The target is a copper chaperone from Pseudomonas.

Target sequence: MHVIKVIGMSCAHCVSAIEAAVLKVDNRARVEVDLQAGEVRIDSAEVAAPFRAAIEQAGYTVGD

Starting minibinder sequence: GSEELIRILRRAGVEDPEEVARVVLEFVRENASKYDDVADLYLAAVEVHDRYLRENGISLTMEEEVEAYQAMIDMVREEMQ

Co-folded model of the target and the binder:
């Protein structure tokens, strides 16, 4: 389970883009977005780094 | 499947939630073999859903849209298996 802070998830289109970026890394990942916390929660066998990189490459700032 | 999307849309007050879910599911079923990637079919399904809502004057809150998107990930994954 990875919990990644993502800055600027202020619209549904942004959320769908972020979820797609996660699925590109691991198409079997379970992904949930917590809008109030500004968090993306990922259940995957992959480590967190490629997910963080994919979200950043989609144009979103990944926080700590 | 489509039942979770229907439930979300009904809770949001959509007049015909079954029709919206049917439009999305038909698209996913007809196109599952054309895509190699869950992400690509998912984004296409999101566009179909959003276009249908826009064309029919249906508005969801951001939280409701995010829930619908999650249900569509599951729908796409099931149809590509």
């Amino acid at each position: 389970m990875h919990v990644i802070k993502v800055i600027g998830m202020s619209c549904a289109h942004c959320v769908s883009a972020i979820e797609a970026a996660v699925l590109k890394v691991d198409n079997r990942a379970r992904v949930e977005v917590d809008l109030q916390a500004g968090e993306v929660r990922i259940d995957s066998a992959e480590v967190a780094a490629p997910f963080r990189a994919a979200i950043e490459q989609a144009g979103y700032t990944v926080g700590d | 499947g489509s039942e979770e999307l229907i439930r979300i849309l009904r809770r949001a007050g959509v007049e015909d939630p079954e029709e919206v879910a049917r439009v999305v599911l038909e698209f996913v079923r007809e196109n599952a073999s054309k895509y190699d990637d869950v992400a690509d079919l998912y984004l296409a399904a999101v566009e179909v859903h959003d276009r249908y809502l826009r064309e029919n004057g249906i508005s969801l809150t951001m939280e409701e849209e995010v829930e619908a998107y999650q249900a569509m990930i599951d729908m796409v994954r099931e149809e590509m298996q």

All structures and binding changes here are computed, not measured, and reflect how a prediction model rates each variant's interface.

## Design 1: Met62 to Ser

Mutating Met62 to Ser, in helix 4 of the binder, leaves predicted affinity about the same. Methionine rests against the target's loop residues Ser10, Cys11 and Leu35, whereas the short serine only grazes them and Ala12. A close fit here apparently contributes little. The starting sequence remains the best design so far.

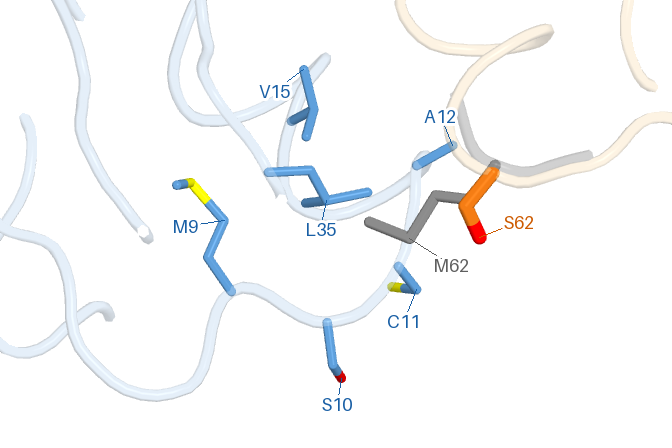
Binder Met62 to Ser beside target Ser10, Cys11 and Leu35, with the old side chain gray, the new one orange and target residues blue. The close-ups each come from a single predicted structure, whose polar contacts are dashed; some don't hold up in repeat predictions, and the text doesn't count them.

## Design 2: Gln70 to Lys and Ile73 to Leu

Two mutations in helix 4, Gln70 to Lys and Ile73 to Leu, together make predicted binding weaker. Gln70 hydrogen bonds to the backbone of target Val31; lysine trades this for a salt bridge with target Glu32. Ile73 lies against target Glu19 and Leu23, and leucine keeps only Leu23. Either loss could outweigh the new salt bridge, and neither mutation is kept.

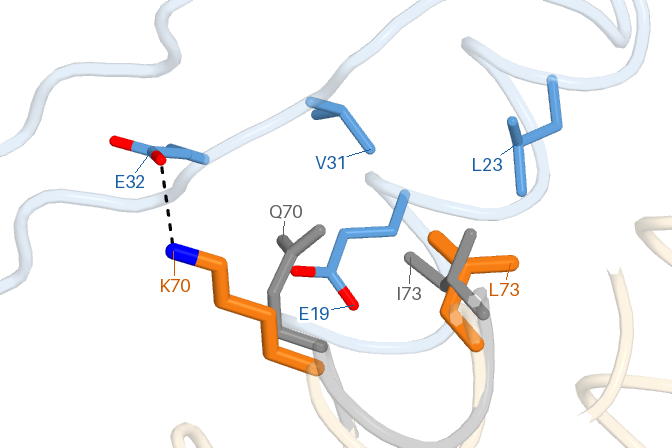
Binder Gln70 to Lys and Ile73 to Leu, with target Glu19, Leu23, Val31 and Glu32.

## Design 3: Ile73 to Met

With Ile73 to Met alone, computed binding goes down. Methionine retains target Glu19 and Leu23 and also reaches Val31, while binder Asp74 gains a salt bridge with target Arg30. These additions do not explain the decline. Perhaps the compact, branched isoleucine fits better than a flexible chain that must be held still. Ile73 stays.

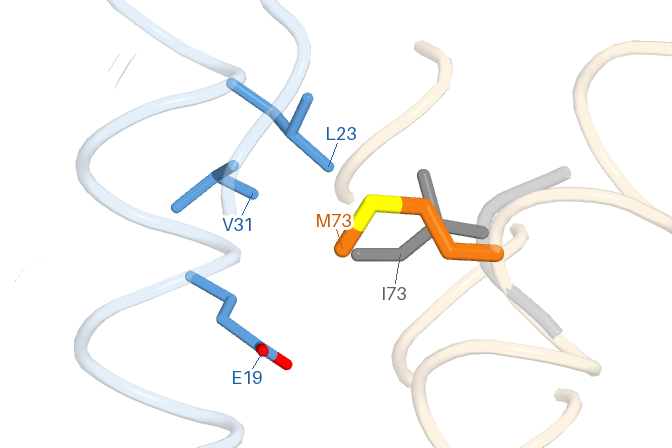
Binder Ile73 to Met, with target Glu19, Leu23 and Val31.

## Design 4: Leu43 to Lys

In helix 3 of the binder, Leu43 to Lys is expected to have little effect on affinity. Leucine covers Ser16 and Ala20 on the target helix. Lysine holds on to Ala20 only, plausibly through its hydrocarbon stem, and binder Met62 picks up target Ala12. The position seems to tolerate a charge without benefiting, so leucine is retained.

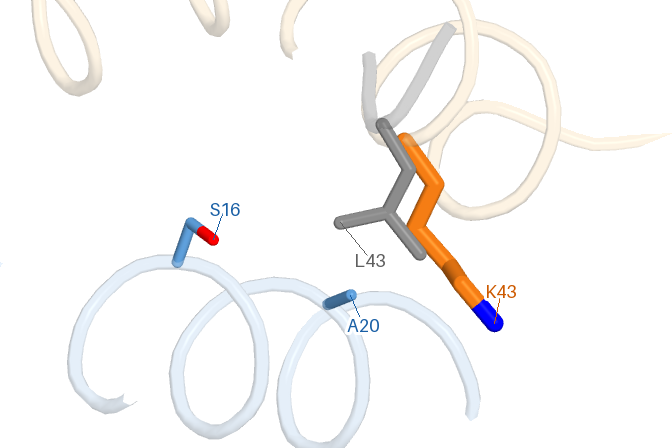
Binder Leu43 to Lys, with target Ser16 and Ala20.

## Design 5: Ala39 to Ser

Ala39 to Ser, also in helix 3, leaves computed binding essentially level. Both residues nestle against target Ala20, Leu23 and Lys24. Serine is probably small enough to occupy the same space, but its hydroxyl finds no hydrogen bond on the target. The mutation is not carried forward.

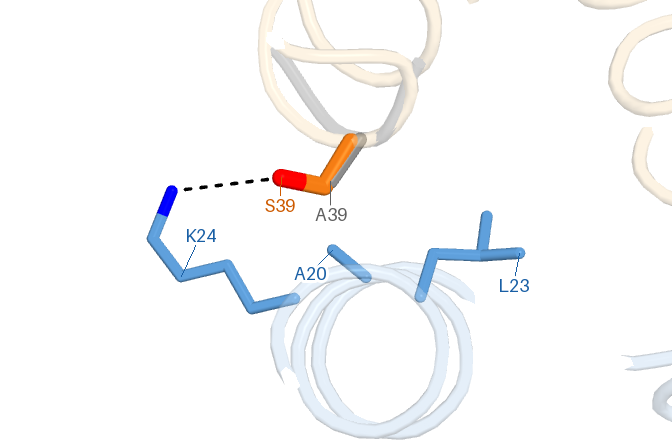
Binder Ala39 to Ser, with target Ala20, Leu23 and Lys24.

## Design 6: Arg77 to Gln

Arg77 to Gln, in helix 4, is expected to enhance affinity. Arginine hydrogen bonds to the backbone of target loop residues Asn27 and Ala29, and glutamine does the same. Binder Gln70 also comes to rest on target Glu32. Backbone groups do not require a charged partner, so a shorter, neutral amide may serve them at a smaller cost in flexibility and lost water. This becomes the best design so far.

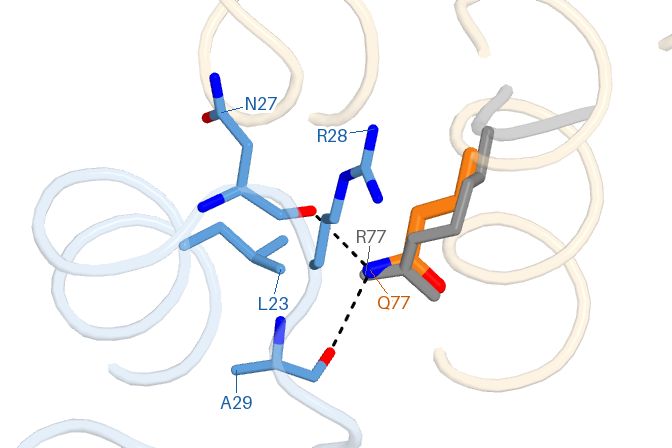
Binder Arg77 to Gln, with target Leu23, Asn27, Arg28 and Ala29.

## Design 7: Tyr42 to Leu

With Gln77 in place, Tyr42 to Leu in helix 3 gives about the same predicted affinity. Tyrosine spans target Ser16, Glu19, Ala20 and Leu23 and hydrogen bonds to Glu19; leucine merely brushes the last three. Meanwhile binder Val46 meets target Ser16, and binder Gln70 hydrogen bonds to the backbone of target Val33. These gains may offset the missing ring. Tyr42 stays.

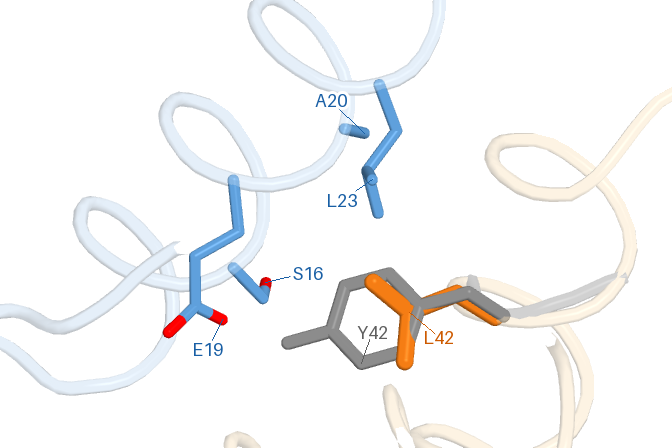
Binder Tyr42 to Leu, with target Ser16, Glu19, Ala20 and Leu23.

## Design 8: Ile73 to Lys

Predicted affinity is lower with Ile73 to Lys. Lysine keeps the contacts with target Glu19 and Leu23 and adds Val31, including a hydrogen bond to its backbone, but binder Gln70 loses target Glu32. No salt bridge forms with Glu19. A long, charged side chain likely suits the surface around the nonpolar Leu23 less well than isoleucine does, and the mutation is dropped.

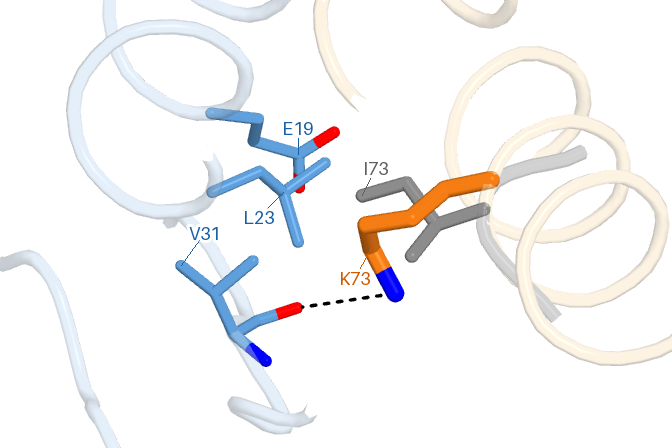
Binder Ile73 to Lys, with target Glu19, Leu23 and Val31.

## Design 9: Ile73 to Tyr

Ile73 to Tyr is inferior by the score. Tyrosine touches target Val31 as well as Glu19 and Leu23, and hydrogen bonds to the backbone of Ala29. Binder Gln77 gains target Leu23, while binder Gln70 again loses target Glu32. The bulky ring may disturb the fit of its neighbours by more than its extra contacts repay. Isoleucine is retained.

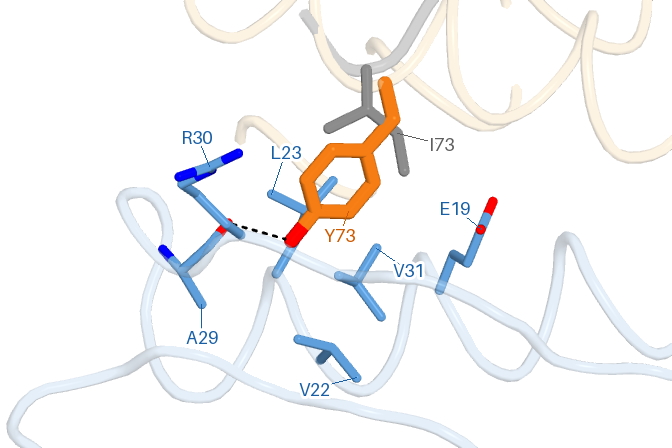
Binder Ile73 to Tyr, with target Glu19, Leu23, Ala29 and Val31.

## Design 10: Met72 to Ile

Met72 to Ile, in helix 4, leaves predicted binding about where it was. Although the position adjoins binder Ile73, neither side chain makes lasting contact with the target. Successive residues in a helix point in different directions, which probably explains why this one is less sensitive. The best design so far keeps Met72.

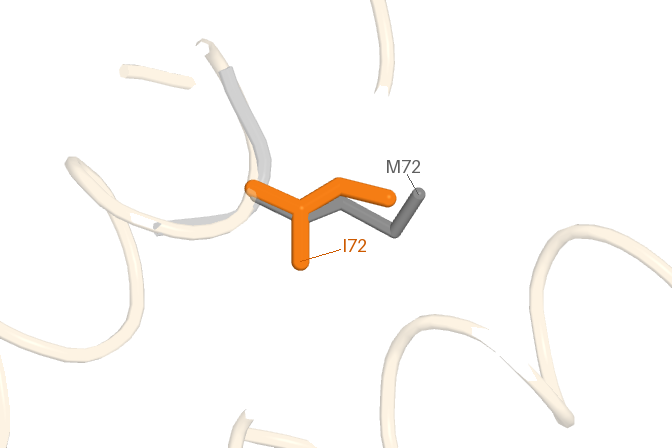
Binder Met72 to Ile, with no target residue near enough to be drawn.

## Design 11: Tyr42 to Asn

Tyr42 to Asn is expected to reduce affinity. Asparagine touches only target Leu23, giving up Ser16, Ala20 and Glu19 along with the hydrogen bond, although binder Val46 gains target Ser16. Leucine also gives up close contact here without a penalty, so the likelier problem is a small polar amide where a nonpolar surface is preferred. The mutation is discarded.

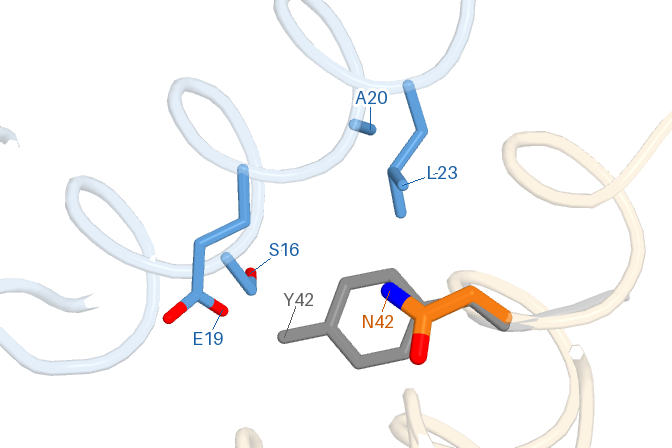
Binder Tyr42 to Asn, with target Ser16, Glu19, Ala20 and Leu23.

## Design 12: Asp74 to Arg

With Asp74 to Arg, a charge reversal in helix 4, computed binding goes up. Aspartate has no stable partner on the target, whereas arginine lies against Arg30 on a target strand. Binder Gln70 gains a hydrogen bond to the backbone of target Val33, and binder Tyr42 loses target Ala20.

Bringing like charges together would ordinarily be unfavorable. However, arginines can stack their flat ends, and such contact, or the added backbone bond, may outweigh the repulsion. Arg74 joins Gln77 in the best design so far.

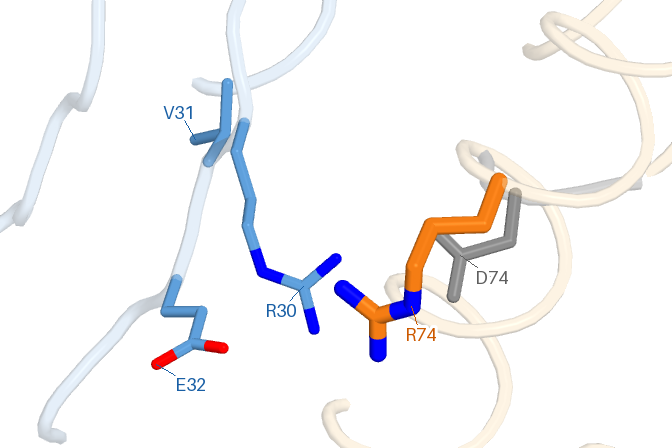
Binder Asp74 to Arg, with target Arg30, Val31 and Glu32.

## Design 13: Gln70 to Asp and Ile73 to Leu

Combining Gln70 to Asp with Ile73 to Leu makes predicted binding far weaker. Aspartate loses glutamine's contact with target Glu32 and its hydrogen bond to the Val33 backbone, and puts a negative charge near target Glu19. Leucine keeps target Glu19 and Leu23 and adds Val31. Repulsion and the lost bond are plausible causes, but leucine's share cannot be separated out. Neither mutation is kept.

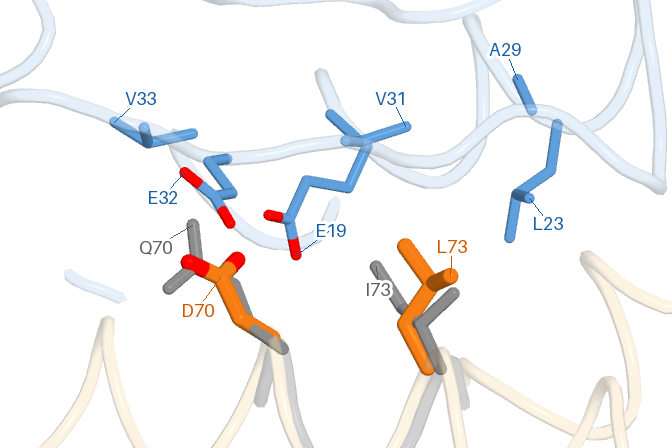
Binder Gln70 to Asp and Ile73 to Leu, with target Glu19, Leu23, Val31, Glu32 and Val33.

## Design 14: Tyr69 to His and Arg74 to Tyr

Tyr69 to His and Arg74 to Tyr, both in helix 4, together leave predicted affinity roughly unchanged. Tyr69 leans on target Ala12 and Ser16, while histidine hydrogen bonds to Ser16 instead. Tyr74 preserves the contact with target Arg30 without the like charge, and bonds to the Val31 backbone. Binder Tyr42 gains a hydrogen bond to target Ser16 but loses Leu23. Gains and losses may cancel, and Tyr69 and Arg74 remain.

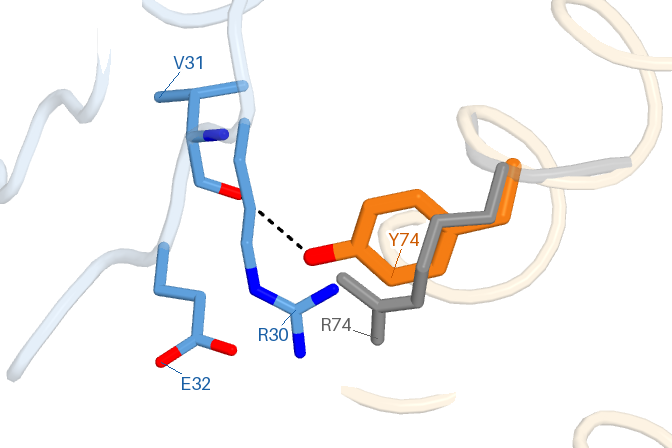
Binder Arg74 to Tyr, with target Arg30, Val31 and Glu32.

## Design 15: Tyr42 to Phe and Glu79 to Ala

With Tyr42 to Phe in helix 3 and Glu79 to Ala in helix 4, predicted affinity is higher. Phenylalanine cannot hydrogen bond to target Glu19, but still covers Ser16, Glu19 and Leu23 and regains Ala20. Binder position 79 has no persistent target contact before or after. A fully nonpolar ring may sit better on the target helix, though an indirect effect of alanine, which favors helices, cannot be excluded. Both mutations are carried forward.

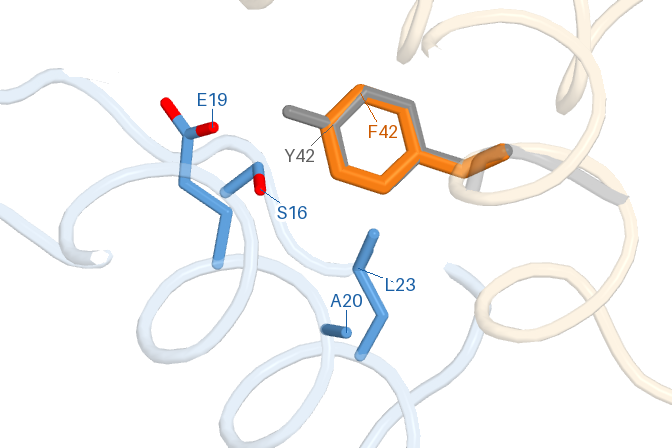
Binder Tyr42 to Phe, with target Ser16, Glu19, Ala20 and Leu23.

## Design 16: Met62 to Val and Gln70 to Lys

Pairing Met62 to Val with Gln70 to Lys leaves computed binding about the same. Valine keeps target Cys11 and Leu35 but no longer reaches Ser10. Lysine stays against target Glu32 without glutamine's bond to the Val33 backbone. Tolerance of lysine here hints that Leu73 is the costly mutation in design 2, although the surrounding sequences differ. Neither mutation is adopted.

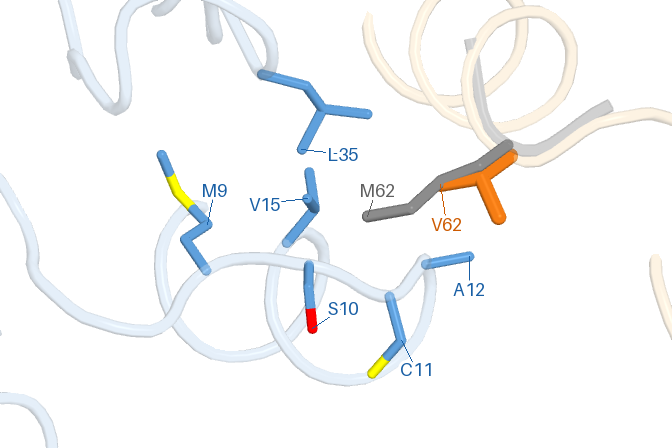
Binder Met62 to Val, with target Ser10, Cys11 and Leu35.

## What the predictions favor

The best design overall is design 15, which carries Tyr42 to Phe, Asp74 to Arg, Arg77 to Gln and Glu79 to Ala. Its predicted binding is far stronger than that of the starting design, and its interface is modelled with confidence.

Final sequence: GSEELIRILRRAGVEDPEEVARVVLEFVRENASKYDDVADLFLAAVEVHDRYLRENGISLTMEEEVEAYQAMIRMVQEAMQ

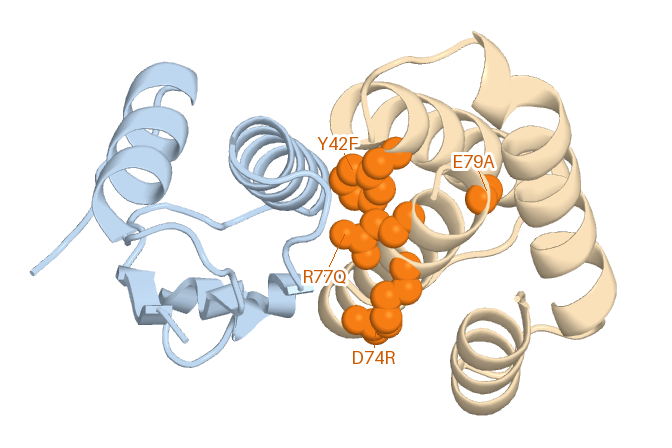
The whole final complex, with the target pale blue, the binder pale orange and side chains that differ from the start as orange spheres.

The predictions favor a binder that covers the target helix at Ser16, Glu19, Ala20 and Leu23 with nonpolar side chains. Isoleucine is preferred at binder position 73, where every replacement tried, alone or paired, lowers predicted affinity. Position 42 suits a sizeable hydrophobic residue, with phenylalanine in the best design and leucine tolerated. Around this core, binder Asp37 and Asp40 form salt bridges with target Lys24, and binder Val38 and Val66 add nonpolar contact, though these positions are untested.

Along the target's neighbouring loop and strand, the predictions favor glutamine at binder position 77 for backbone hydrogen bonds, and a side chain at 74 large enough to reach target Arg30. Binder Gln70 supplies another backbone bond, although lysine appears acceptable there. Binder positions 39, 43 and 62 touch the target but tolerate the substitutions tried.

The choices to avoid are longer or bulkier residues at 73, a small polar residue such as asparagine at 42, and probably a negative charge at 70, close to target Glu19.